Shaping an antibody Fv against a bacterial MmcQ/YjbR family protein

The starting design is an antibody Fv, a pair of heavy and light variable domains, with no reliably modelled position on its target, a putative bacterial DNA-binding protein of the MmcQ/YjbR family. Every structure and outcome here is a computed prediction rather than a measurement.

Target: MSALDTLLAHALTYPEAWEDHPWGETVVKVRQKIFVFLGREAGEGCHVTVKLPRSGPFALDMPNVAATGYGLGRAGWVTAKFAAGEDVPLDLLRGWVKESYQAVAPKKLATLLGA

Starting design: VH: EVQLVESGAEVKKPGSSVKVSCKASGGTFRIPAASWVRQAPGQGLEWMGGINLIFDTTNYAQKFQGRVTITADRSTSTVYMELSGLRSEDTAVYYCARTNVRRGMEGIDLWGRGTLVTVSS VL: QSVLTQPPSASGTPGQRVTISCSGSSSNIGRNDVYWYQQLPGTAPKLLIYRNNKRPSGVPDRFSGSKSGTSASLAISGLRSEDEADYYCATWDSLLDEYVFGGGTKLTVL

The two are predicted to dock like this:
């Protein structure tokens, strides 16, 4: 099971989470809003895009993380890129997916997760 | 094969506004994100701003902030750019461009043919 | 002044290899992937190189890109008269929150 398959399965455990492929890439939505973007590319590594209102400053200090372009960085979105064959830090990314869900989901659904 | 087609050339007076449209043709296609880029005669390329239809955000270059508005109609796969307070230095070819969003936010991967906007008194 | 710096012109003879440089900073080339566009006279730009060094379908392998630190380079080997065009580098600038282009390089094939 690839790292992205593991993250996808994790993201789908959140309340009302559902998978979509609007342009051939995998996203997970709550209601009609995306809370994680998962880019799977054979031989070129992968990338994960999440909204991190709390962890963003620490994430942006990492060399493989940048503010998401085209205006999303001002809204707290970051994109992490991992080279082909690079180990993906799943525990860290699971925490980021949770933070992103909490930031995007309706407050009622987000409080079901607790802290 | 997808092509981006901008609306036709326009001649405008100083102080007026122009609204240029951009539509995908040649197949079924949803535009995930689009940019507007202009090029004055004999000059280089200048990014004006973009719209991200995945995250419902817009972003404008500082130079054009307050004069440019970028919008979209998802049902027709059409993106619009309106530039107000036109001056002679706004005379340029205006390009619609697709932004690829694979791997987060990529660069421009498809350009329209461009449309000339001439501002003259 | 352009955020990304390119030489305003370059030249070569058929068969030669030419390179076009693109200098940026830690907020743009240093953090983000570089794209190159070719603009033939009187035409719209077209994608030539994406993600630093990759060619889209239909672009010959004599075009290559590279990136090191805060600089990028486009190389054209086996130069041909049809390569006479303007070439632009571009990338996202994370500090300005804008897509930025180099000033362009006019390549002349002698």
């Amino acid at each position: 099971m690839s790292a992205l398959d593991t993250l996808l399965a994790h993201a789908l455990t959140y309340p009302e989470a559902w998978e979509d492929h609007p342009w051939g890439e995998t996203v997970v939505k709550v209601r009609q809003k995306i809370f994680v973007f998962l880019g799977r590319e054979a031989g070129e590594g992968c990338h994960v895009t999440v909204k991190l209102p709390r962890s963003g400053p620490f994430a942006l200090d990492m060399p493989n993380v940048a503010a998401t372009g085209y205006g999303l960085g001002r809204a707290g979105w970051v994109t992490a890129k991992f080279a082909a064959g690079e180990d993906v830090p799943l525990d860290l990314l699971r925490g980021w997916v949770k933070e992103s869900y909490q930031a995007v989901a309706p407050k009622k659904l987000a409080t079901l997760l607790g802290a | 094969e997808v092509q981006l087609v901008e609306s036709g050339a326009e001649v405008k007076k100083p102080g007026s506004s122009v609204k240029v449209s951009c539509k995908a043709s040649g197949g079924t296609f949803r535009i995930p994100a689009a940019s507007w880029v202009r090029q004055a005669p004999g000059q280089g390329l200048e990014w004006m701003g973009g719209i991200n239809l995945i995250f419902d955000t817009t972003n404008y270059a500082q130079k054009f902030q307050g004069r440019v508005t970028i919008t979209a109609d998802r049902s027709t796969s059409t993106v619009y750019m309106e530039l107000s307070g036109l001056r002679s230095e706004d005379t340029a070819v205006y390009y619609c461009a697709r932004t690829n969003v694979r791997r987060g936010m990529e660069g421009i991967d498809l350009w329209g043919r461009g449309t000339l906007v001439t501002v003259s008194s | 002044q352009s955020v990304l710096t390119q030489p305003p012109s370059a030249s070569g003879t058929p068969g030669q290899r030419v390179t076009i440089s693109c200098s940026g900073s830690s907020s743009n080339i240093g953090r983000n992937d570089v794209y190159w566009y070719q603009q033939l006279p009187g035409t719209a730009p077209k994608l030539l190189i994406y993600r630093n060094n990759k060619r889209p379908s239909g672009v010959p392998d004599r075009f290559s890109g590279s990136k090191s630190g805060t600089s990028a380079s486009l190389a054209i080997s086996g130069l041909r008269s049809e390569d006479e065009a303007d070439y632009y580098c571009a990338t996202w600038d994370s500090l300005l929150d804008e897509y930025v282009f180099g000033g362009g390089t006019k390549l002349t094939v002698l």

Binder residues carry H: for the heavy chain or L: for the light chain, and target residues have no prefix. Numbering runs sequentially along each chain rather than following an antibody scheme. Each candidate is made from and compared with the current lead, initially the starting design.

1. The swap L:N32H replaces an asparagine in CDR-L1 whose contacts cannot be assigned. In a word, the prediction is better, and this candidate becomes the current lead. The Fv now settles into place, with the histidine grazing A66 and A67. Such faint contact does not by itself explain the gain.

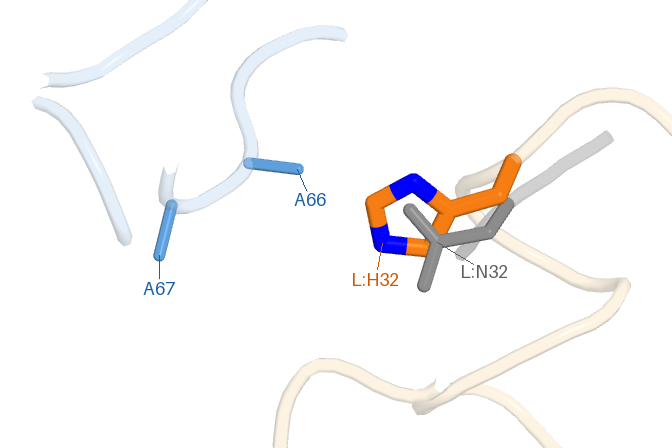
L:N32H near A66 and A67, with the old side chain gray, the new one orange and target residues blue. Each close-up shows one of several predicted models, with close polar atoms joined by dashes; a bond that most other predictions lack is treated as absent in the text.

2. H:T58I changes a CDR-H2 threonine that has no consistent contact with the target. The computed verdict is strongly detrimental, and the threonine stays. The candidate has no dependable placement. Threonine may support the shape of its loop, though no target contact accounts for the loss.

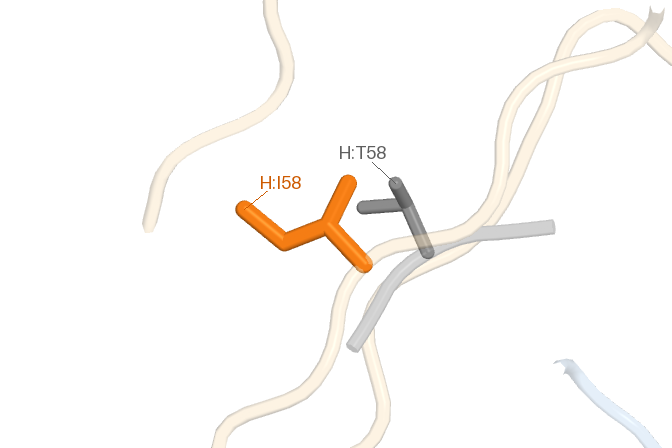
H:T58I, with no target residue near enough to draw.

3. H:L53P and H:T57S come together in CDR-H2. The leucine has no regular partner, while the threonine hydrogen-bonds to the backbone of Y70. With both swaps, the predicted hold on the target tightens, and both carry forward. The Fv shifts: proline rests against W23, and serine keeps the Y70 bond while meeting L72. H:I54 reaches E25, H:A72 reaches W23 and H:R74 reaches P22, although H:W47, H:N59 and H:R103 give up contacts. The new seating may explain the gain, but neither swap can be credited alone.

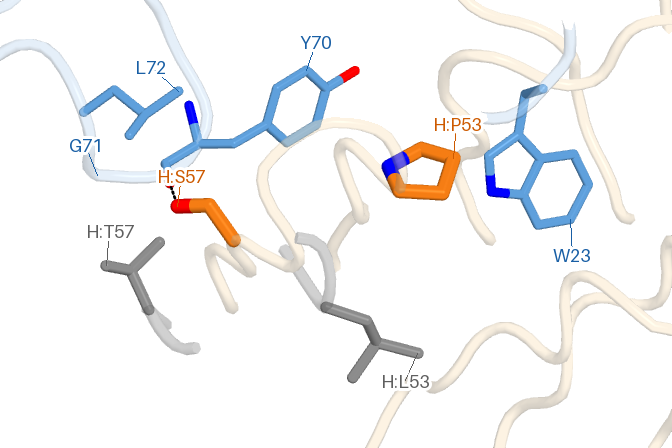
H:L53P and H:T57S with W23, Y70, G71 and L72.

4. H:R30Y replaces a CDR-H1 arginine that brushes W23 and E25, and H:T99M replaces a CDR-H3 threonine that lies against Y70 and hydrogen-bonds to it. Modelled binding is much weaker than in the current lead, so neither is kept. Tyrosine meets W23 as H:A72 leaves it, and methionine touches Y70 without the hydrogen bond. Losing that bond may matter, but the two effects cannot be separated.

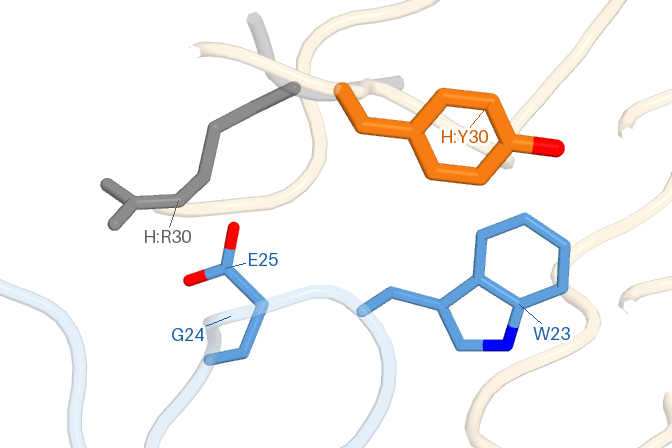
H:R30Y with W23, G24 and E25.

5. H:S57L alters the serine that bonds to the Y70 backbone and touches L72. Put briefly, the prediction is far worse, and serine remains. No reliable binding arrangement emerges. Leucine is larger than serine or threonine and lacks their hydroxyl, so it probably crowds the target backbone while forfeiting the bond.

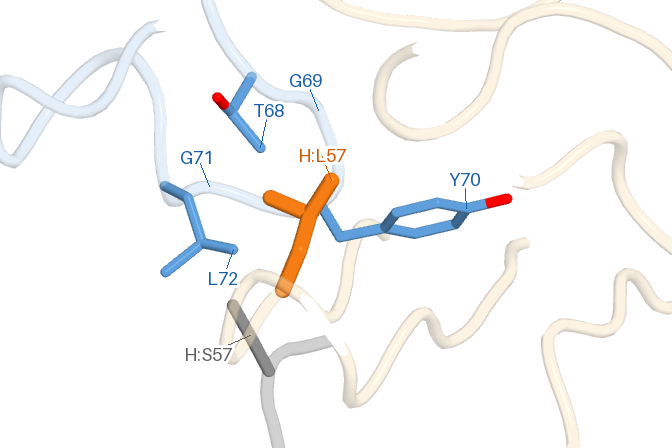
H:S57L overlaid on the earlier pose, beside T68 through L72.

6. H:F55D replaces the CDR-H2 phenylalanine nestled among I34, F37, T49, L72 and W77. The predicted verdict is severely detrimental, and the swap is dropped. The Fv no longer has a well-defined position. This largely hydrophobic pocket likely needs the ring to fill it, whereas aspartate is short and its charge is costly to bury.

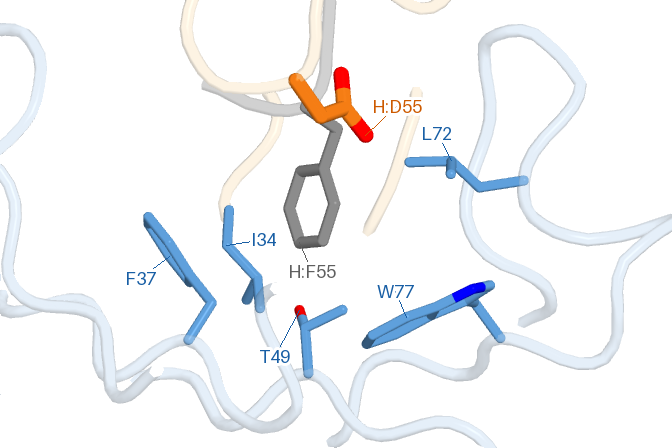
H:F55D overlaid on the earlier pose, with I34, F37, T49, L72 and W77.

7. H:G50V adds a side chain to a CDR-H2 glycine that just reaches Y70. With valine, the expected hold loosens greatly, so glycine stays. The candidate cannot be placed with confidence. A branched side chain plausibly takes up room needed by Y70 or by neighbouring binder loops.

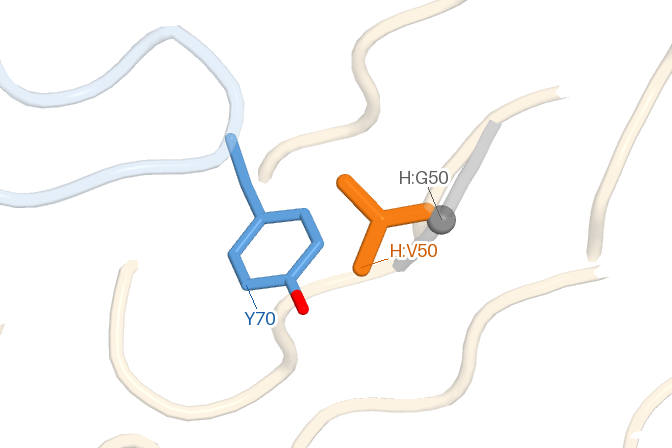
H:G50V overlaid on the earlier pose, beside Y70.

8. L:R31K exchanges a CDR-L1 arginine that makes no lasting target contact. Predicted binding is stronger than in the current lead, and the swap is adopted. Lysine hydrogen-bonds to the backbones of L60, M62 and V65 and lies against A66. Elsewhere, L:W92 meets G69 and L:D97 bonds to the G71 backbone, while H:T99 loses its Y70 bond. Since the charge is unchanged, shape probably matters: a compact ammonium group can fit among carbonyls where arginine's broad, flat tip may not.

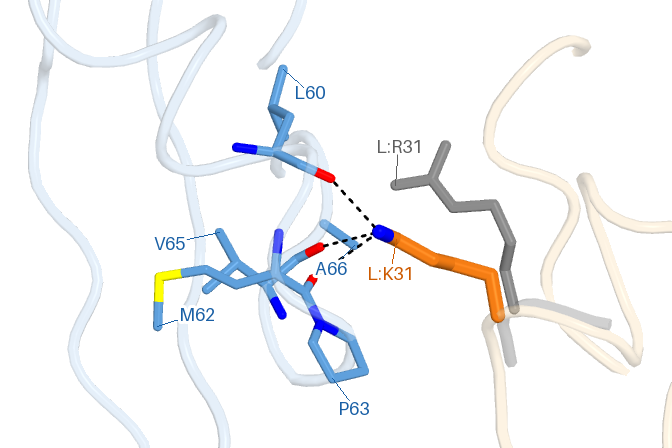
L:R31K with L60, M62, P63, V65 and A66, the old binder overlaid on the new pose.

9. H:N52Y enlarges a CDR-H2 asparagine that sits against Y70. In short, the computed result is far worse, and asparagine is retained. Tyrosine reaches W23, F37 and L72, but H:P53 loses W23, H:I54 loses E25 and H:S57 loses L72. The ring appears to win its contacts by displacing its neighbours.

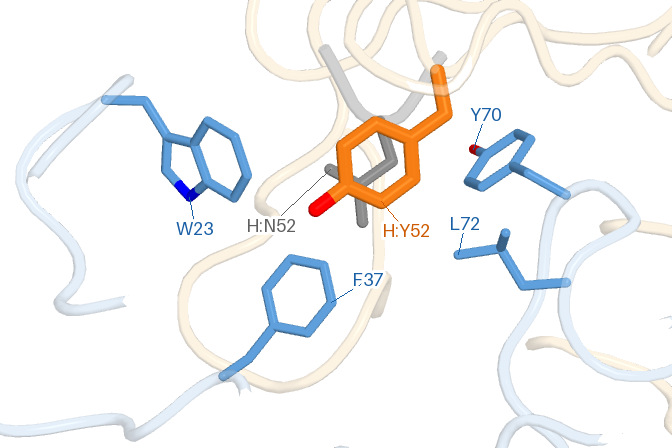
H:N52Y with W23, F37, Y70 and L72.

10. L:H32Q replaces the histidine, which now only skims A66. The modelled verdict is strongly detrimental, and histidine stays. Glutamine gains a hydrogen bond to the A67 backbone, yet heavy-chain contacts rearrange, with H:N52 leaving Y70, H:I54 leaving E25 and H:R102 leaving E41. Histidine may seat the Fv better than either asparagine or glutamine, though its own contacts do not show why.

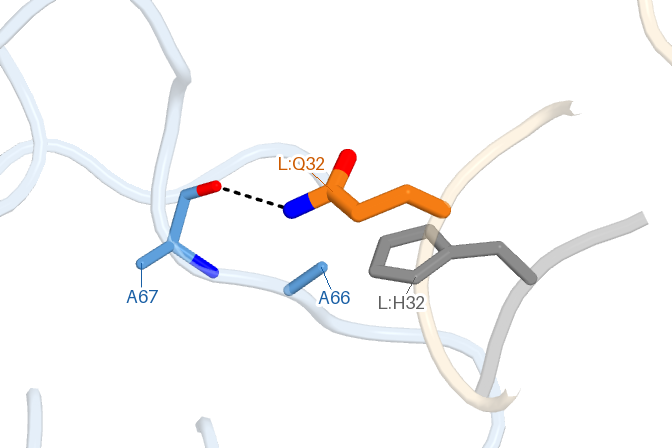
L:H32Q with A66 and A67.

11. H:E106Y changes a CDR-H3 glutamate that forms a salt bridge with K81. With tyrosine, the predicted grip tightens, and this candidate becomes the current lead. The new residue lies on G69 and hydrogen-bonds to the backbones of A67 and G69. H:M105 gains F37, while H:S57 loses its Y70 bond. Glycine leaves the target backbone accessible, and covering it with a ring may be worth more than the salt bridge.

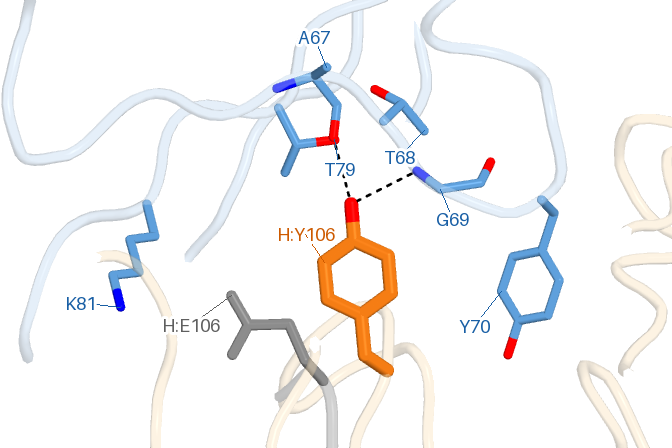
H:E106Y with A67 through Y70, T79 and K81.

12. H:P53L restores the original leucine in place of the proline resting on W23. Modelled binding is stronger than in the current lead, so leucine carries forward. It too rests on W23, while H:F55 regains T49, L:R51 meets E44 and H:Y106 loses its A67 bond. In this setting, a less constrained backbone may let H:F55 settle more fully into its pocket.

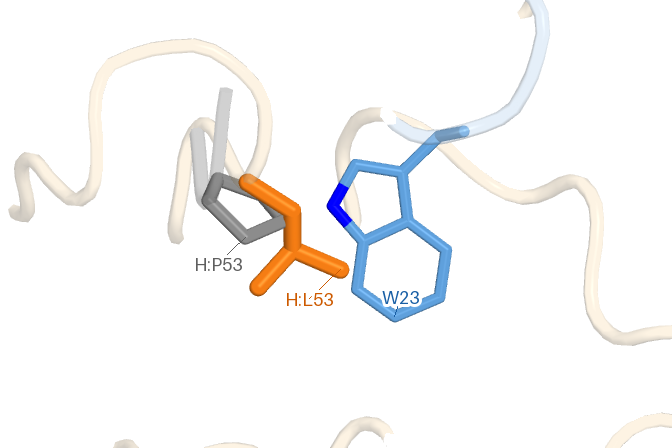
H:P53L beside W23.

13. H:N52D puts a charge on the position where asparagine contacts Y70. In a word, the prediction is neutral, and the current lead stands. Aspartate keeps the Y70 contact, while CDR-H3 trades bonds to G24, E41 and H47 for one to A42. Taken with the tyrosine result, this suggests that size matters more than charge here.

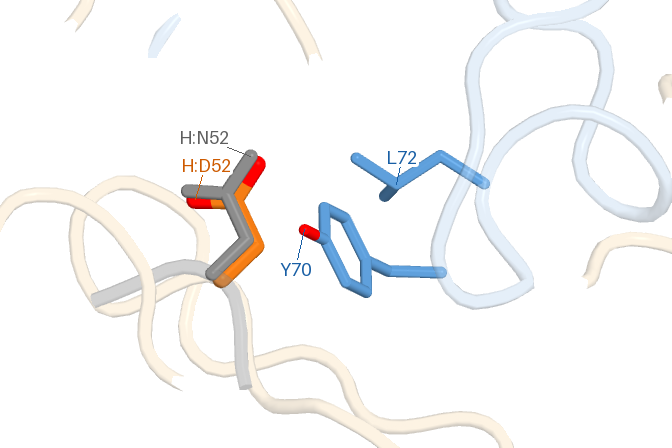
H:N52D with Y70 and L72.

14. H:R103F replaces a CDR-H3 arginine that lies along E41 and E44 and forms a salt bridge with E41. The computed verdict is roughly inconsequential, and arginine stays. Phenylalanine finds no stable partner, and the loop loses bonds to G24, E41 and H47 while gaining contacts with G39, A42 and T79. These may compensate, or the salt bridge may simply contribute little.

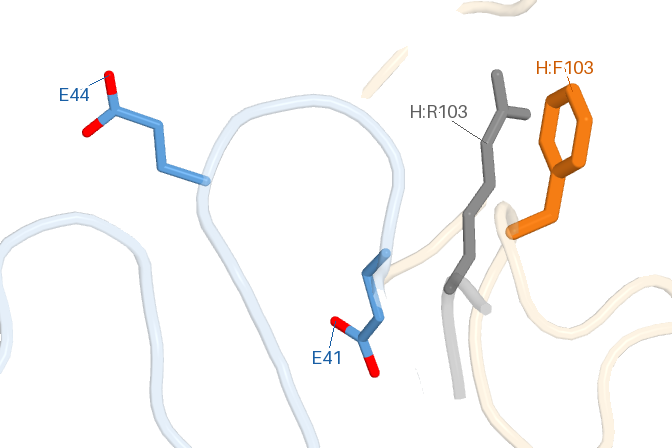
H:R103F with E41 and E44.

15. H:G104A adds a methyl group to a CDR-H3 glycine that grazes H47. With alanine, the predicted hold loosens, and the swap is set aside. Alanine makes no persistent contact, H:N100 loses its E41 bond, and H:V101 loses both F37 and its backbone bond to H47. Glycine probably permits a loop shape that alanine disfavors.

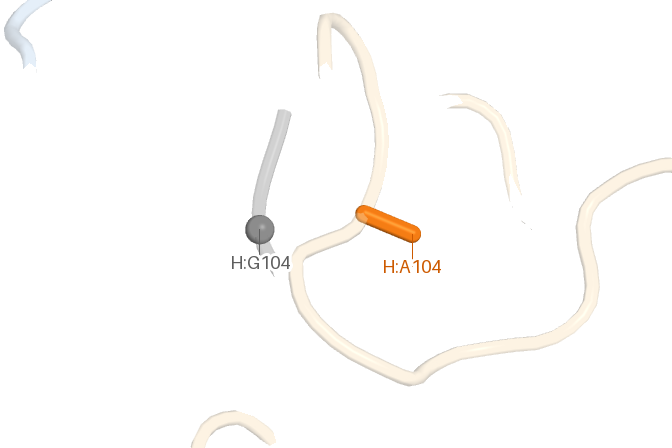
H:G104A, the old binder overlaid on the new pose, with no target residue near enough to draw.

16. H:A33I and L:H32Q change a CDR-H1 alanine that lightly touches Y70 and the histidine that brushes A66 and K81. Expected binding is far weaker than in the current lead, and neither is kept. Isoleucine presses on Y70 and glutamine skims A66, A67 and K81, but H:I54 loses P22 and E25, and H:F55 loses T49. Glutamine alone fares poorly in candidate 10 and could account for the loss, leaving isoleucine's effect unknown.

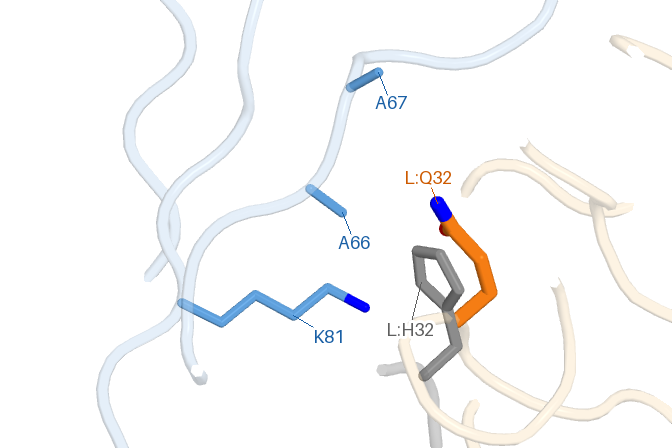
L:H32Q with A66, A67 and K81.

17. H:I54L moves the branch point of a CDR-H2 side chain that contacts P22, W23, E25 and F37. In a word, the prediction is worse, and isoleucine remains. Leucine keeps the same partners, but neighbouring H:F55 loses T49. Branching close to the backbone may help position that ring in its pocket.

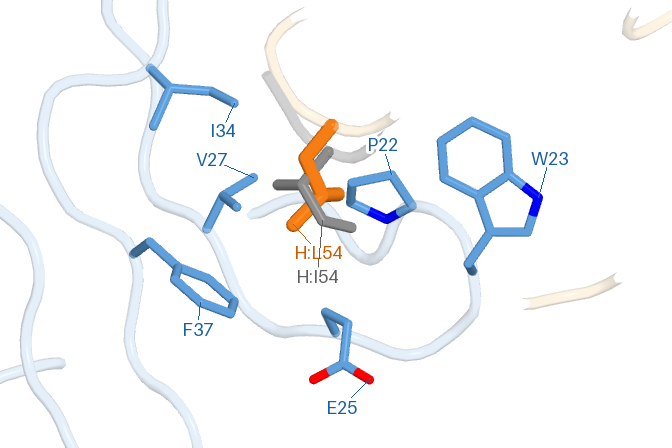
H:I54L with P22, W23, E25, V27, I34 and F37.

The best design overall carries H:T57S, H:E106Y, L:R31K and L:N32H, with H:L53 back as it began. It is predicted to bind far better than the start, through a confidently modelled interface.

Final design: VH: EVQLVESGAEVKKPGSSVKVSCKASGGTFRIPAASWVRQAPGQGLEWMGGINLIFDSTNYAQKFQGRVTITADRSTSTVYMELSGLRSEDTAVYYCARTNVRRGMYGIDLWGRGTLVTVSS VL: QSVLTQPPSASGTPGQRVTISCSGSSSNIGKHDVYWYQQLPGTAPKLLIYRNNKRPSGVPDRFSGSKSGTSASLAISGLRSEDEADYYCATWDSLLDEYVFGGGTKLTVL

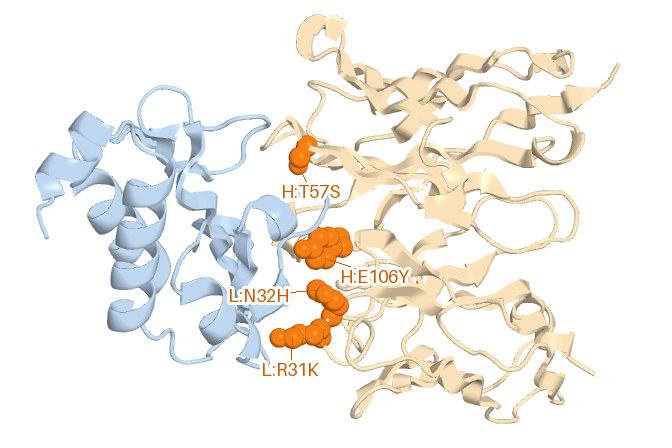
The final complex, with the target pale blue, the binder pale orange and side chains that differ from the start as orange spheres.

For this target, the predictions favor a hydrophobic CDR-H2 tip, with H:F55 in the pocket around F37, L72 and W77, the beta-branched H:I54 beside it, and H:L53 on W23. Near Y70 and L72 they favor small residues: glycine at H:50, asparagine or aspartate at H:52, and a small hydroxyl side chain at H:57. Accessible target backbone suits tyrosine at H:106, over G69, and lysine at L:31, bonding to L60, M62 and V65.

Charged partners complete the modelled interface, pairing H:R102 with E25, L:R51 with E44, L:D33 with K81 and L:D97 with the target's R74. These positions are untested, and the salt bridges from H:103 and H:106 appear dispensable. The predictions argue against an acidic residue in the hydrophobic pocket and against added bulk at H:50, H:52 or H:57. They also favor keeping H:T58, H:G104 and L:H32, which seem to matter despite making little or no contact with the target.